Q: What surface does this 91-residue minibinder cover on its target, an AZL_007920/MXAN_0976 family protein from Alphaproteobacteria?

Target: MKHILALCAATTLALPAFAEQPVTINFAAEIDGKAFSCTETYDNLGSTDASVKGTDYRMFVSAPALIRTDGTLQPIALEQDGKWQVDDTALLDFEDGTAGCNGTGNADMNTSLRGTVPEGEYQGLAFNIAVPFEKNHGDPTLAPAPLNATGMFWNWRGGYRFVRIDMVPTDKAENGPKGWFLHLGSTMCKAASKTEAPSACANPNNLSVTFAEFDPVSNLVVIDPAPVVAEADLRINAADTSPGCMSFPGDADCVTVMEKLGMAYEDIPAGPQQLVSVR

Starting binder: MSKKYKIFGFRASDIKTEEDFDKFMMMAQHELEEPEDFDEEELEELEELVELLIEVFFKPEGSEEYKRLNREFERKFERLAEKVDRRKRRE

This is the structural model for those sequences.
């Protein structure tokens, strides 16, 4: 009886490897269509056409992705730069740490996301204006940059401000608010015990953004609070509330603001978000 | 009857739930970073008040330790709130 040794040739199928291509998503910070700076004054803000200066302008972006021509998402692999981008999360910082921005924050700025995607055809952009829940409730003194930005951190229960745009009305009454603050973040967060980090937030306030048409080479994302605050009077603050809108329930200044951020607020359903657009 | 002064729209007795704690803590944190209402001395007292509130928060409700710390918190809260109110009325 002959034993036939079958030589199995292992055929290695070489799958096509897609080369990576760099991608930069550029952001512009504006107030009522005018470039933000710590020294400029901006007019026509809110329901009473207030004049303001801006003293802070920072935003977290997470899970950035390009949209393929078939409508599926391709995550942007963010450059891990040890400063502005960690994992899938980035801090955009348009304040310059000068006296015009209260001498706080960071002298350096960051106005873009930087990373790579597989080489290919892309038609759109998606991202969240949020810190992911699993990163949002840690200790910022132990967190990697940019999550060590304590000026973006409320506390371990609420986590980070996803948006911080601080305005100071320059034409208010003497006893009017000293600042008007637009802060977006998670609220109504609960933990299994008081000594643990929260397990969920009733108001996550994660703003999902999708631009069905976006070209990283020729387009930029414009951030502008003016449409968001268009129905608020920036010269006043509702009695017994935080200055401006800081996302917490029970603030009359938040009603139209949160709706225009694309967030449901108490009994008011979300509207279309108006904070960011494509130019 | 003692007056009930406010800090950030709260009387001391209004900080009852975890939601009240979270809102007060958020407003206090922002004031400590970007002072709007408190002068330099009052900010030091606000920081001490916040530390005490955190201690109260971590105690079991109904414990003798909770009751003692909460009475101290309320007393310090009312003193600071009154101090701020009186200074602002003079300005």
């Amino acid at each position: 009886m002959k034993h036939i040794l079958a030589l199995c040739a292992a055929t290695t199928l070489a799958l096509p490897a897609f080369a990576e291509q760099p991608v930069t998503i550029n952001f512009a910070a504006e107030i009522d269509g005018k470039a933000f700076s710590c020294t400029e004054t901006y007019d026509n803000l809110g329901s009473t056409d207030a004049s303001v200066k801006g003293t802070d302008y920072r935003m977290f972006v997470s899970a950035p992705a390009l949209i393929r021509t078939d409508g599926t998402l391709q995550p942007i692999a963010l450059e891990q730069d040890g400063k502005w981008q960690v994992d899938d999360t980035a801090l955009l910082d348009f304040e310059d740490g000068t006296a015009g921005c209260n001498g706080t924050g960071n002298a350096d700025m960051n106005t873009s996301l930087r990373g790579t995607v597989p080489e290919g055809e892309y038609q759109g952009l998606a991202f969240n204006i949020a810190v992911p829940f699993e990163k949002n409730h840690g200790d910022p003194t132990l967190a990697p940059a940019p999550l060590n930005a304590t000026g973006m951190f409320w506390n371990w229960r609420g986590g980070y401000r996803f948006v911080r745009i601080d305005m100071v009305p320059t034409d208010k009454a003497e006893n009017g608010p000293k600042g008007w603050f637009l802060h977006l973040g998670s609220t109504m967060c609960k933990a299994a015990s008081k000594t643990e980090a929260p397990s969920a937030c009733a108001n996550p306030n994660n703003l999902s953004v999708t631009f069905a048409e976006f070209d990283p080479v020729s387009n930029l994302v414009v951030i502008d609070p003016a449409p968001v605050v268009a129905e608020a009077d920036l010269r006043i603050n509702a009695a017994d509330t935080s200055p401006g809108c800081m996302s917490f329930p029970g603030d009359a200044d938040c009603v139209t603001v949160m709706e225009k951020l694309g967030m449901a607020y108490e009994d008011i359903p979300a509207g279309p978000q108006q904070l960011v657009s494509v130019r | 009857m003692s007056k009930k002064y406010k800090i950030f729209g709260f009387r001391a007795s209004d900080i009852k739930t975890e939601e009240d704690f979270d809102k007060f803590m958020m407003m206090a944190q922002h004031e400590l970073e970007e002072p709007e209402d408190f002068d330099e001395e009052e900010l030091e007292e606000l920081e001490e008040l916040v530390e005490l509130l955190i201690e109260v928060f971590f105690k079991p409700e109904g414990s003798e330790e909770y009751k003692r710390l909460n009475r101290e918190f309320e007393r310090k809260f009312e003193r600071l709130a009154e101090k701020v109110d009186r200074r602002k009325r003079r300005e």

A: Mostly loops, where the target's aromatic Trp154, Trp156 and Phe248 lie among basic residues such as Arg157 and Lys194. The binder meets them with its first two helices and the connecting loop. All structures and outcomes here come from comparing computed models, not from measurements.

Q: The binder's His30, in helix 1, rests against target Phe181, His183 and Met246. Assume His30Arg is introduced. Is binding predicted to drop?

A: Yes, sharply. The design has no reliable pose, so its contacts are unknown. Arginine may be repelled by the target's nearby Arg161 and Arg164.

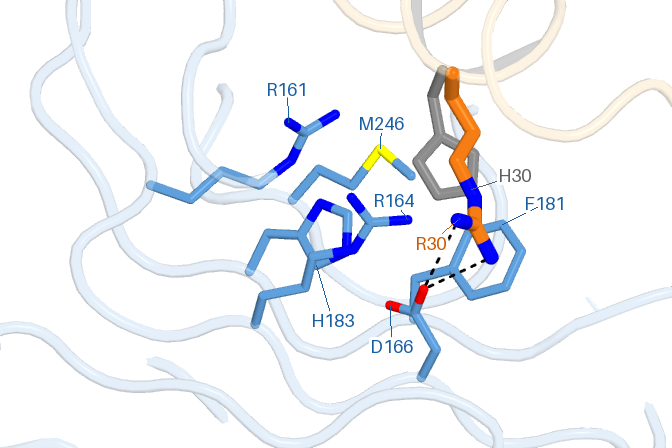
His30Arg, with the old side chain gray, the new one orange, and target residues, including Phe181, His183 and Met246, blue. Dashes in these pictures mark polar contacts in a single prediction; the text goes by what most predictions agree on, which may be fewer bonds.

Q: Met26 in helix 1 touches target Trp154, Met246 and Phe248; Phe58 in helix 2 touches target Trp156, Lys194 and Thr195. Does Met26Leu with Phe58Tyr make a better predicted binder?

A: Yes, and it becomes the baseline. Leucine keeps methionine's partners, while tyrosine adds hydrogen bonds to target Arg157 and the Ala191 backbone. Neither swap can be credited alone.

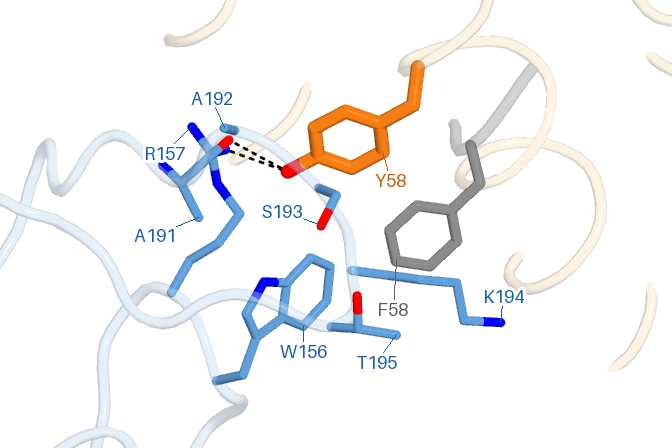
Phe58Tyr beside target Trp156, Arg157, Ala191 and Lys194.

Q: Besides those bonds, Tyr58 contacts target Trp156 and Ala192 through Lys194. Is Tyr58Leu a predicted improvement or regression?

A: Neither; it performs on par, and tyrosine stays. Leucine touches only target Lys194 and Thr195, suggesting that tyrosine's hydrogen bonds are dispensable.

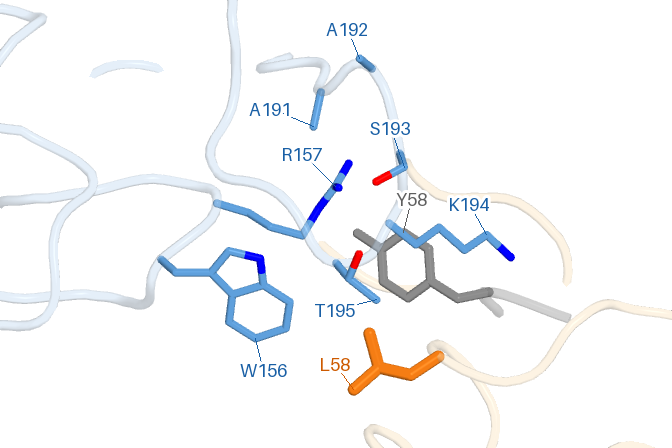
Tyr58Leu near target Trp156, Lys194 and Thr195.

Q: Glu18 in helix 1 forms a salt bridge with target Arg157 and touches Lys190; the binder's loop residue Glu36 hydrogen-bonds to target Lys178. With Glu18Asp and Glu36Asp, is binding expected to fall?

A: Yes, steeply. Asp18 keeps the bridge and Asp36 its bonds, but binder Tyr58 loses its bond to target Arg157. Shorter acids may shift the fit, though either swap could be responsible.

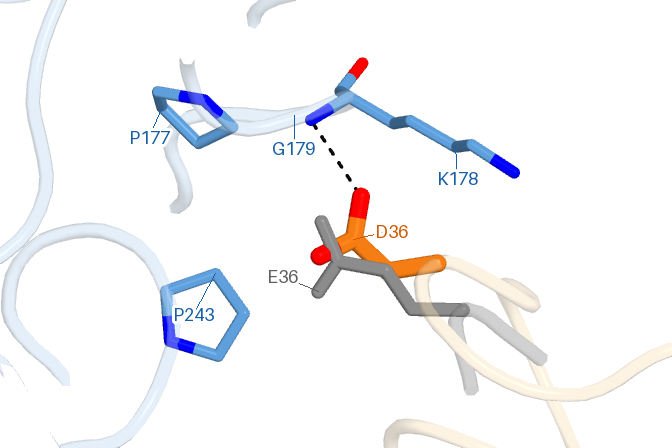
Glu36Asp beside target Pro177, Lys178 and Gly179.

Q: Met27 in helix 1 leans on target Thr241. Is the Met27His design predicted to bind better than the baseline?

A: No, far more poorly, with no dependable pose. A rigid, polar ring may not fit where flexible methionine does.

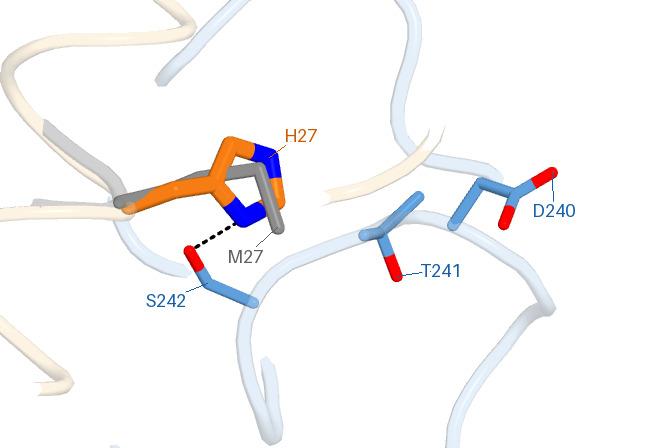
Met27His with target Asp240, Thr241 and Ser242.

Q: Binder Glu18 and Tyr58 both engage target Arg157. Is Glu18Tyr with Tyr58Ile an improvement or a regression in modelled binding?

A: A large regression, and the binder's placement becomes uncertain. Losing the acid is a plausible cause, but isoleucine may contribute.

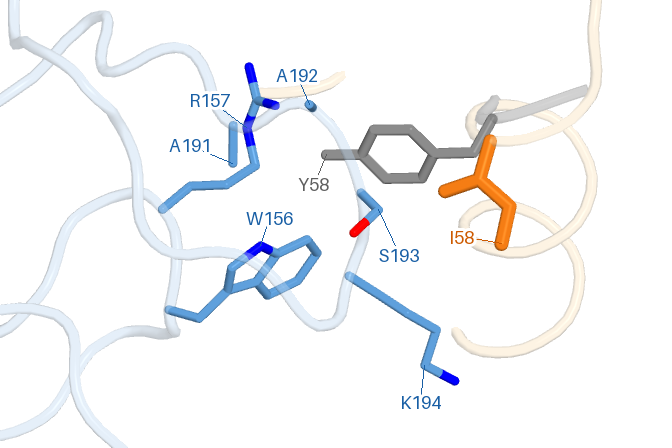
Tyr58Ile, laid onto the earlier design's pose, near target Trp156, Arg157 and Lys194.

Q: Gln29 in helix 1 only grazes target Phe153, Trp154 and Arg161. Assuming Gln29Phe, does predicted binding drop?

A: Yes. Phenylalanine settles against target Asn155, but this partly polar spot may suit an amide better than a bulky ring.

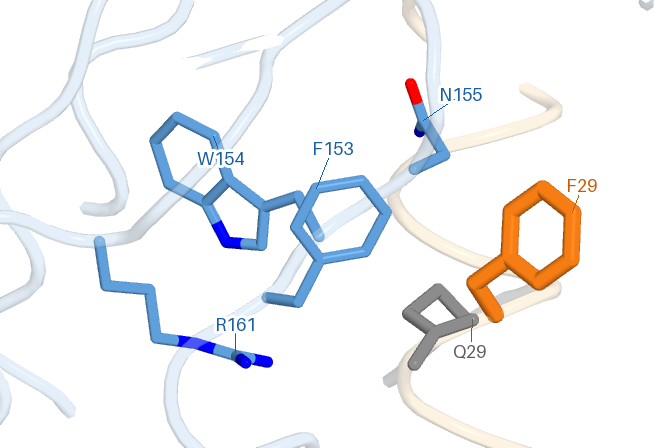
Gln29Phe among target Phe153, Trp154, Asn155 and Arg161.

Q: Asp85 in helix 3 makes no lasting target contact. Does Asp85Glu give a better predicted binder?

A: Yes, and the swap joins the baseline. Glu85 has no lasting contact either. Elsewhere, binder Lys23 reaches target Phe248, binder Met27 reaches target Ser242, and binder Gln29 bonds to the target's Phe153 backbone. Any link to the swap is indirect and unexplained.

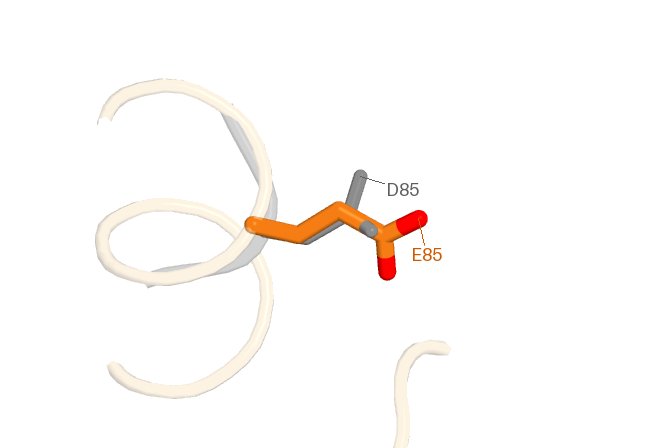
Asp85Glu, with no target residue close enough to draw.

Q: Glu18 still pairs with target Arg157 and touches Lys190. Is Glu18Gln a predicted improvement or regression?

A: A severe regression, without a trustworthy pose. Glutamine is similar in size but neutral, so the negative charge probably matters between these basic residues.

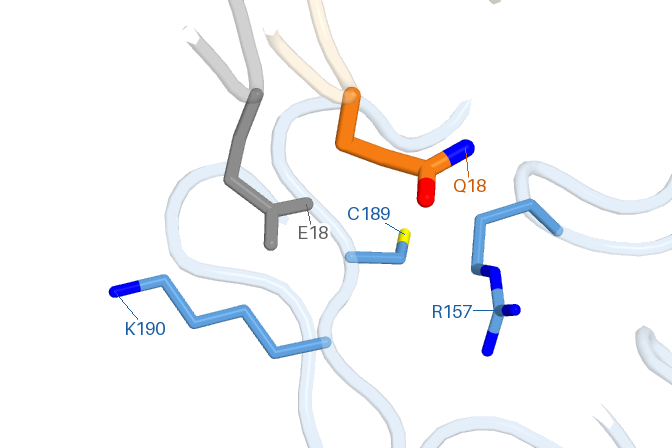
Glu18Gln near target Arg157, Cys189 and Lys190.

Q: Ile54 in helix 2 lies against target Trp156 and Lys194. Suppose Ile54Arg is made. Is binding predicted to weaken?

A: Yes, greatly. Arginine hardly reaches either partner. It likely sacrifices hydrophobic packing while bringing positive charge near the lysine.

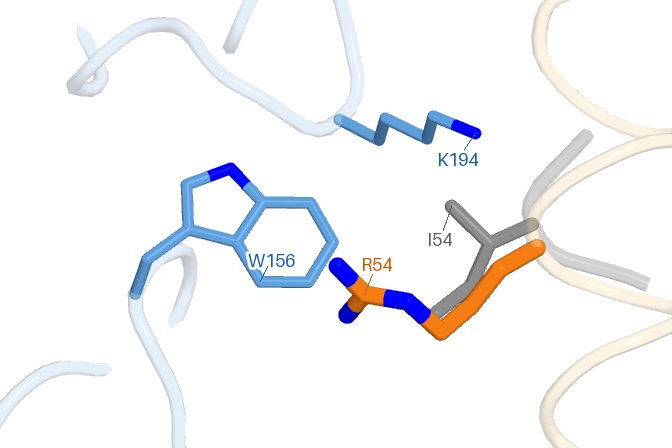
Ile54Arg beside target Trp156 and Lys194.

Q: The binder's terminal Met1 has no stable target contact, while Gln29 now hydrogen-bonds to the backbones of target Phe153 and Trp154. Is Met1Leu with Gln29Phe expected to bind better?

A: No, more poorly. Leu1 stays unengaged, and Phe29 trades those bonds for contact with target Asn155. Given its earlier showing alone, Gln29Phe is the likelier cause.

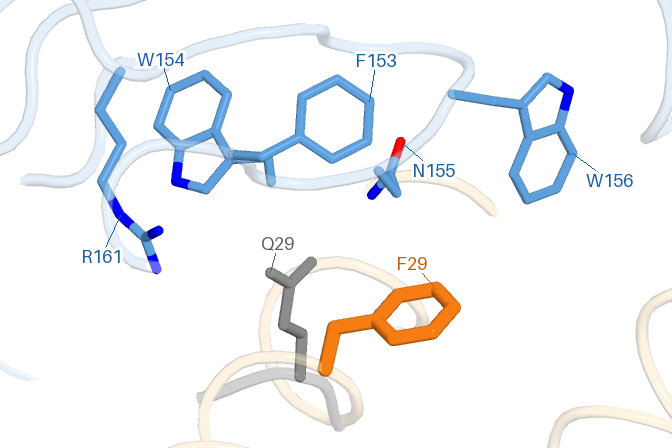
Gln29Phe with target Phe153, Trp154 and Asn155.

Q: At that same backbone-bonding glutamine, is Gln29Trp an improvement or a regression in computed binding?

A: A large regression. Tryptophan still touches target Trp154 and bonds to its backbone, but loses the Phe153 bond. Both aromatic replacements suffer, perhaps from bulk; contacts alone don't explain the size of this drop.

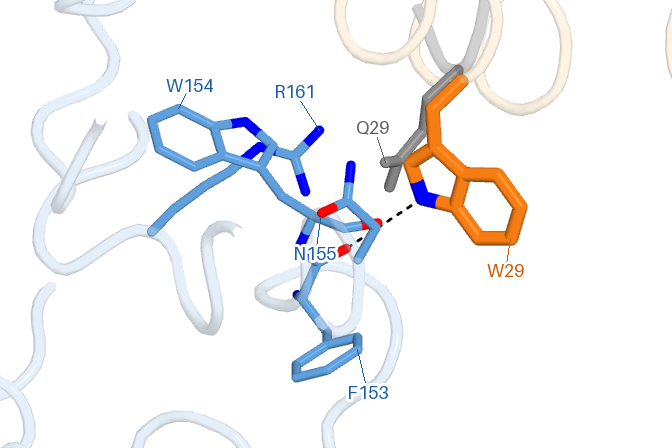
Gln29Trp beside target Phe153 and Trp154.

Q: Tyr58 still spans target Trp156, Arg157 and Ala191 through Lys194. Assume Tyr58Met. Does predicted binding fall?

A: Yes. Methionine touches target Trp156 and Thr195, without hydrogen bonds. Leucine also lacks those bonds yet holds level on the earlier baseline, so losing contact with target Lys194 may matter more.

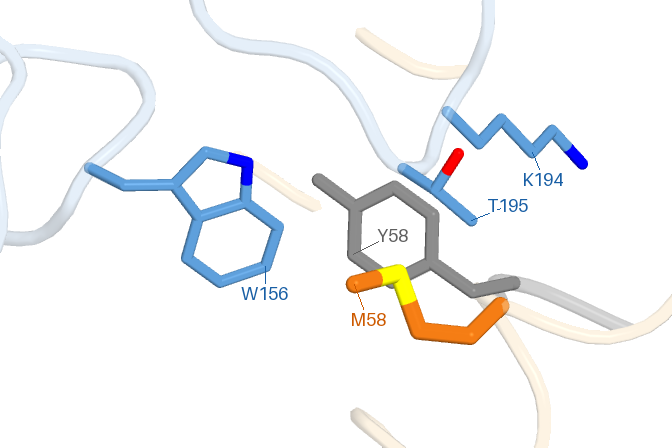
Tyr58Met near target Trp156, Lys194 and Thr195, with the old binder laid onto the new pose.

Q: In the binder's loop, Glu36 touches target Lys178 and bonds to it through its own backbone. Is Glu36Tyr a better predicted binder?

A: No, a much poorer one. Tyrosine hydrogen-bonds to target Thr55 and Asn102 and contacts Val168, Lys178, Gly179 and Phe181. However, the backbone bond disappears and helix 1 contacts rearrange, so accommodating the ring may displace the binder.

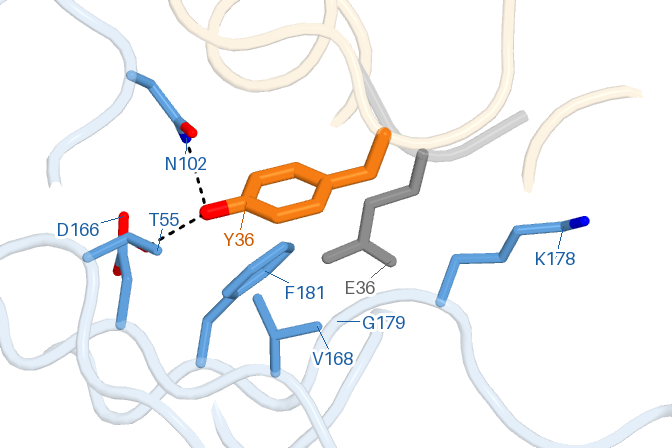
Glu36Tyr near target Thr55, Asn102, Lys178 and Phe181, with the old binder laid onto the new pose.

Q: Glu19 in helix 1 sits against target Met188 and Phe248. Is Glu19Tyr a predicted improvement or regression?

A: An improvement, and it is kept. Tyrosine retains both partners, touches target Pro249 and hydrogen-bonds to its backbone. An aromatic ring probably suits this nonpolar patch better than an acid.

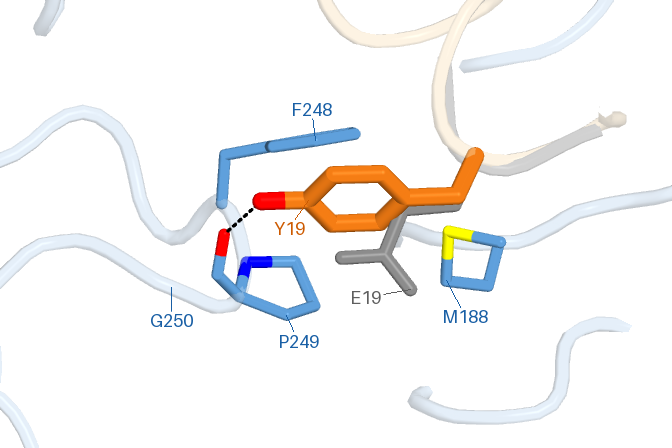
Glu19Tyr beside target Met188, Phe248 and Pro249.

Q: Which design comes out best overall?

A: The one carrying Glu19Tyr, Met26Leu, Phe58Tyr and Asp85Glu. Its interface is confidently modelled, and it is predicted to bind far better than the start.

Final binder: MSKKYKIFGFRASDIKTEYDFDKFMLMAQHELEEPEDFDEEELEELEELVELLIEVFYKPEGSEEYKRLNREFERKFERLAEKVERRKRRE

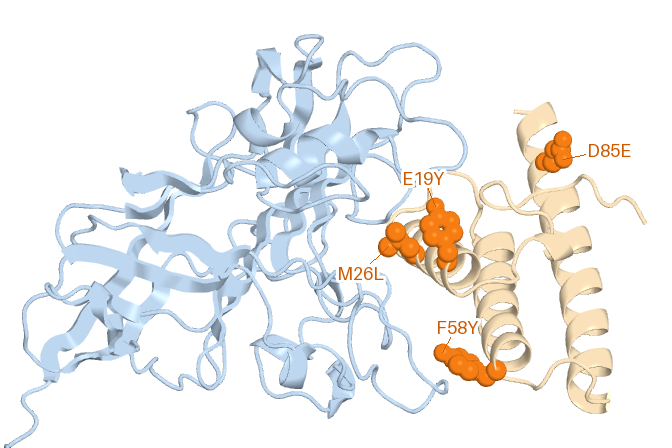
The final complex, with the target pale blue, the binder pale orange and side chains changed from the start as orange spheres.

Q: What does this target want from a binder?

A: The predictions favor acids facing its arginines and hydrophobic side chains on its aromatic loops. Binder Glu18 appears essential opposite target Arg157. Binder Asp22, Glu33 and Glu34 also form salt bridges, though no swap tests them.

For packing, the models favor binder Tyr19 and Leu26 around target Phe248, and binder Ile54 against target Trp156. Binder position 58 accepts tyrosine or leucine, both reaching target Lys194. Flexible Met27, polar Gln29, compact His30 and the loop's Glu36 are worth keeping in the binder, as is Glu85, for unclear reasons.

They disfavor neutralizing binder position 18, shortening 18 and 36 together, arginine at 30 or 54, histidine at 27, methionine at 58, and aromatic rings at 29 or 36, even where a ring adds contacts.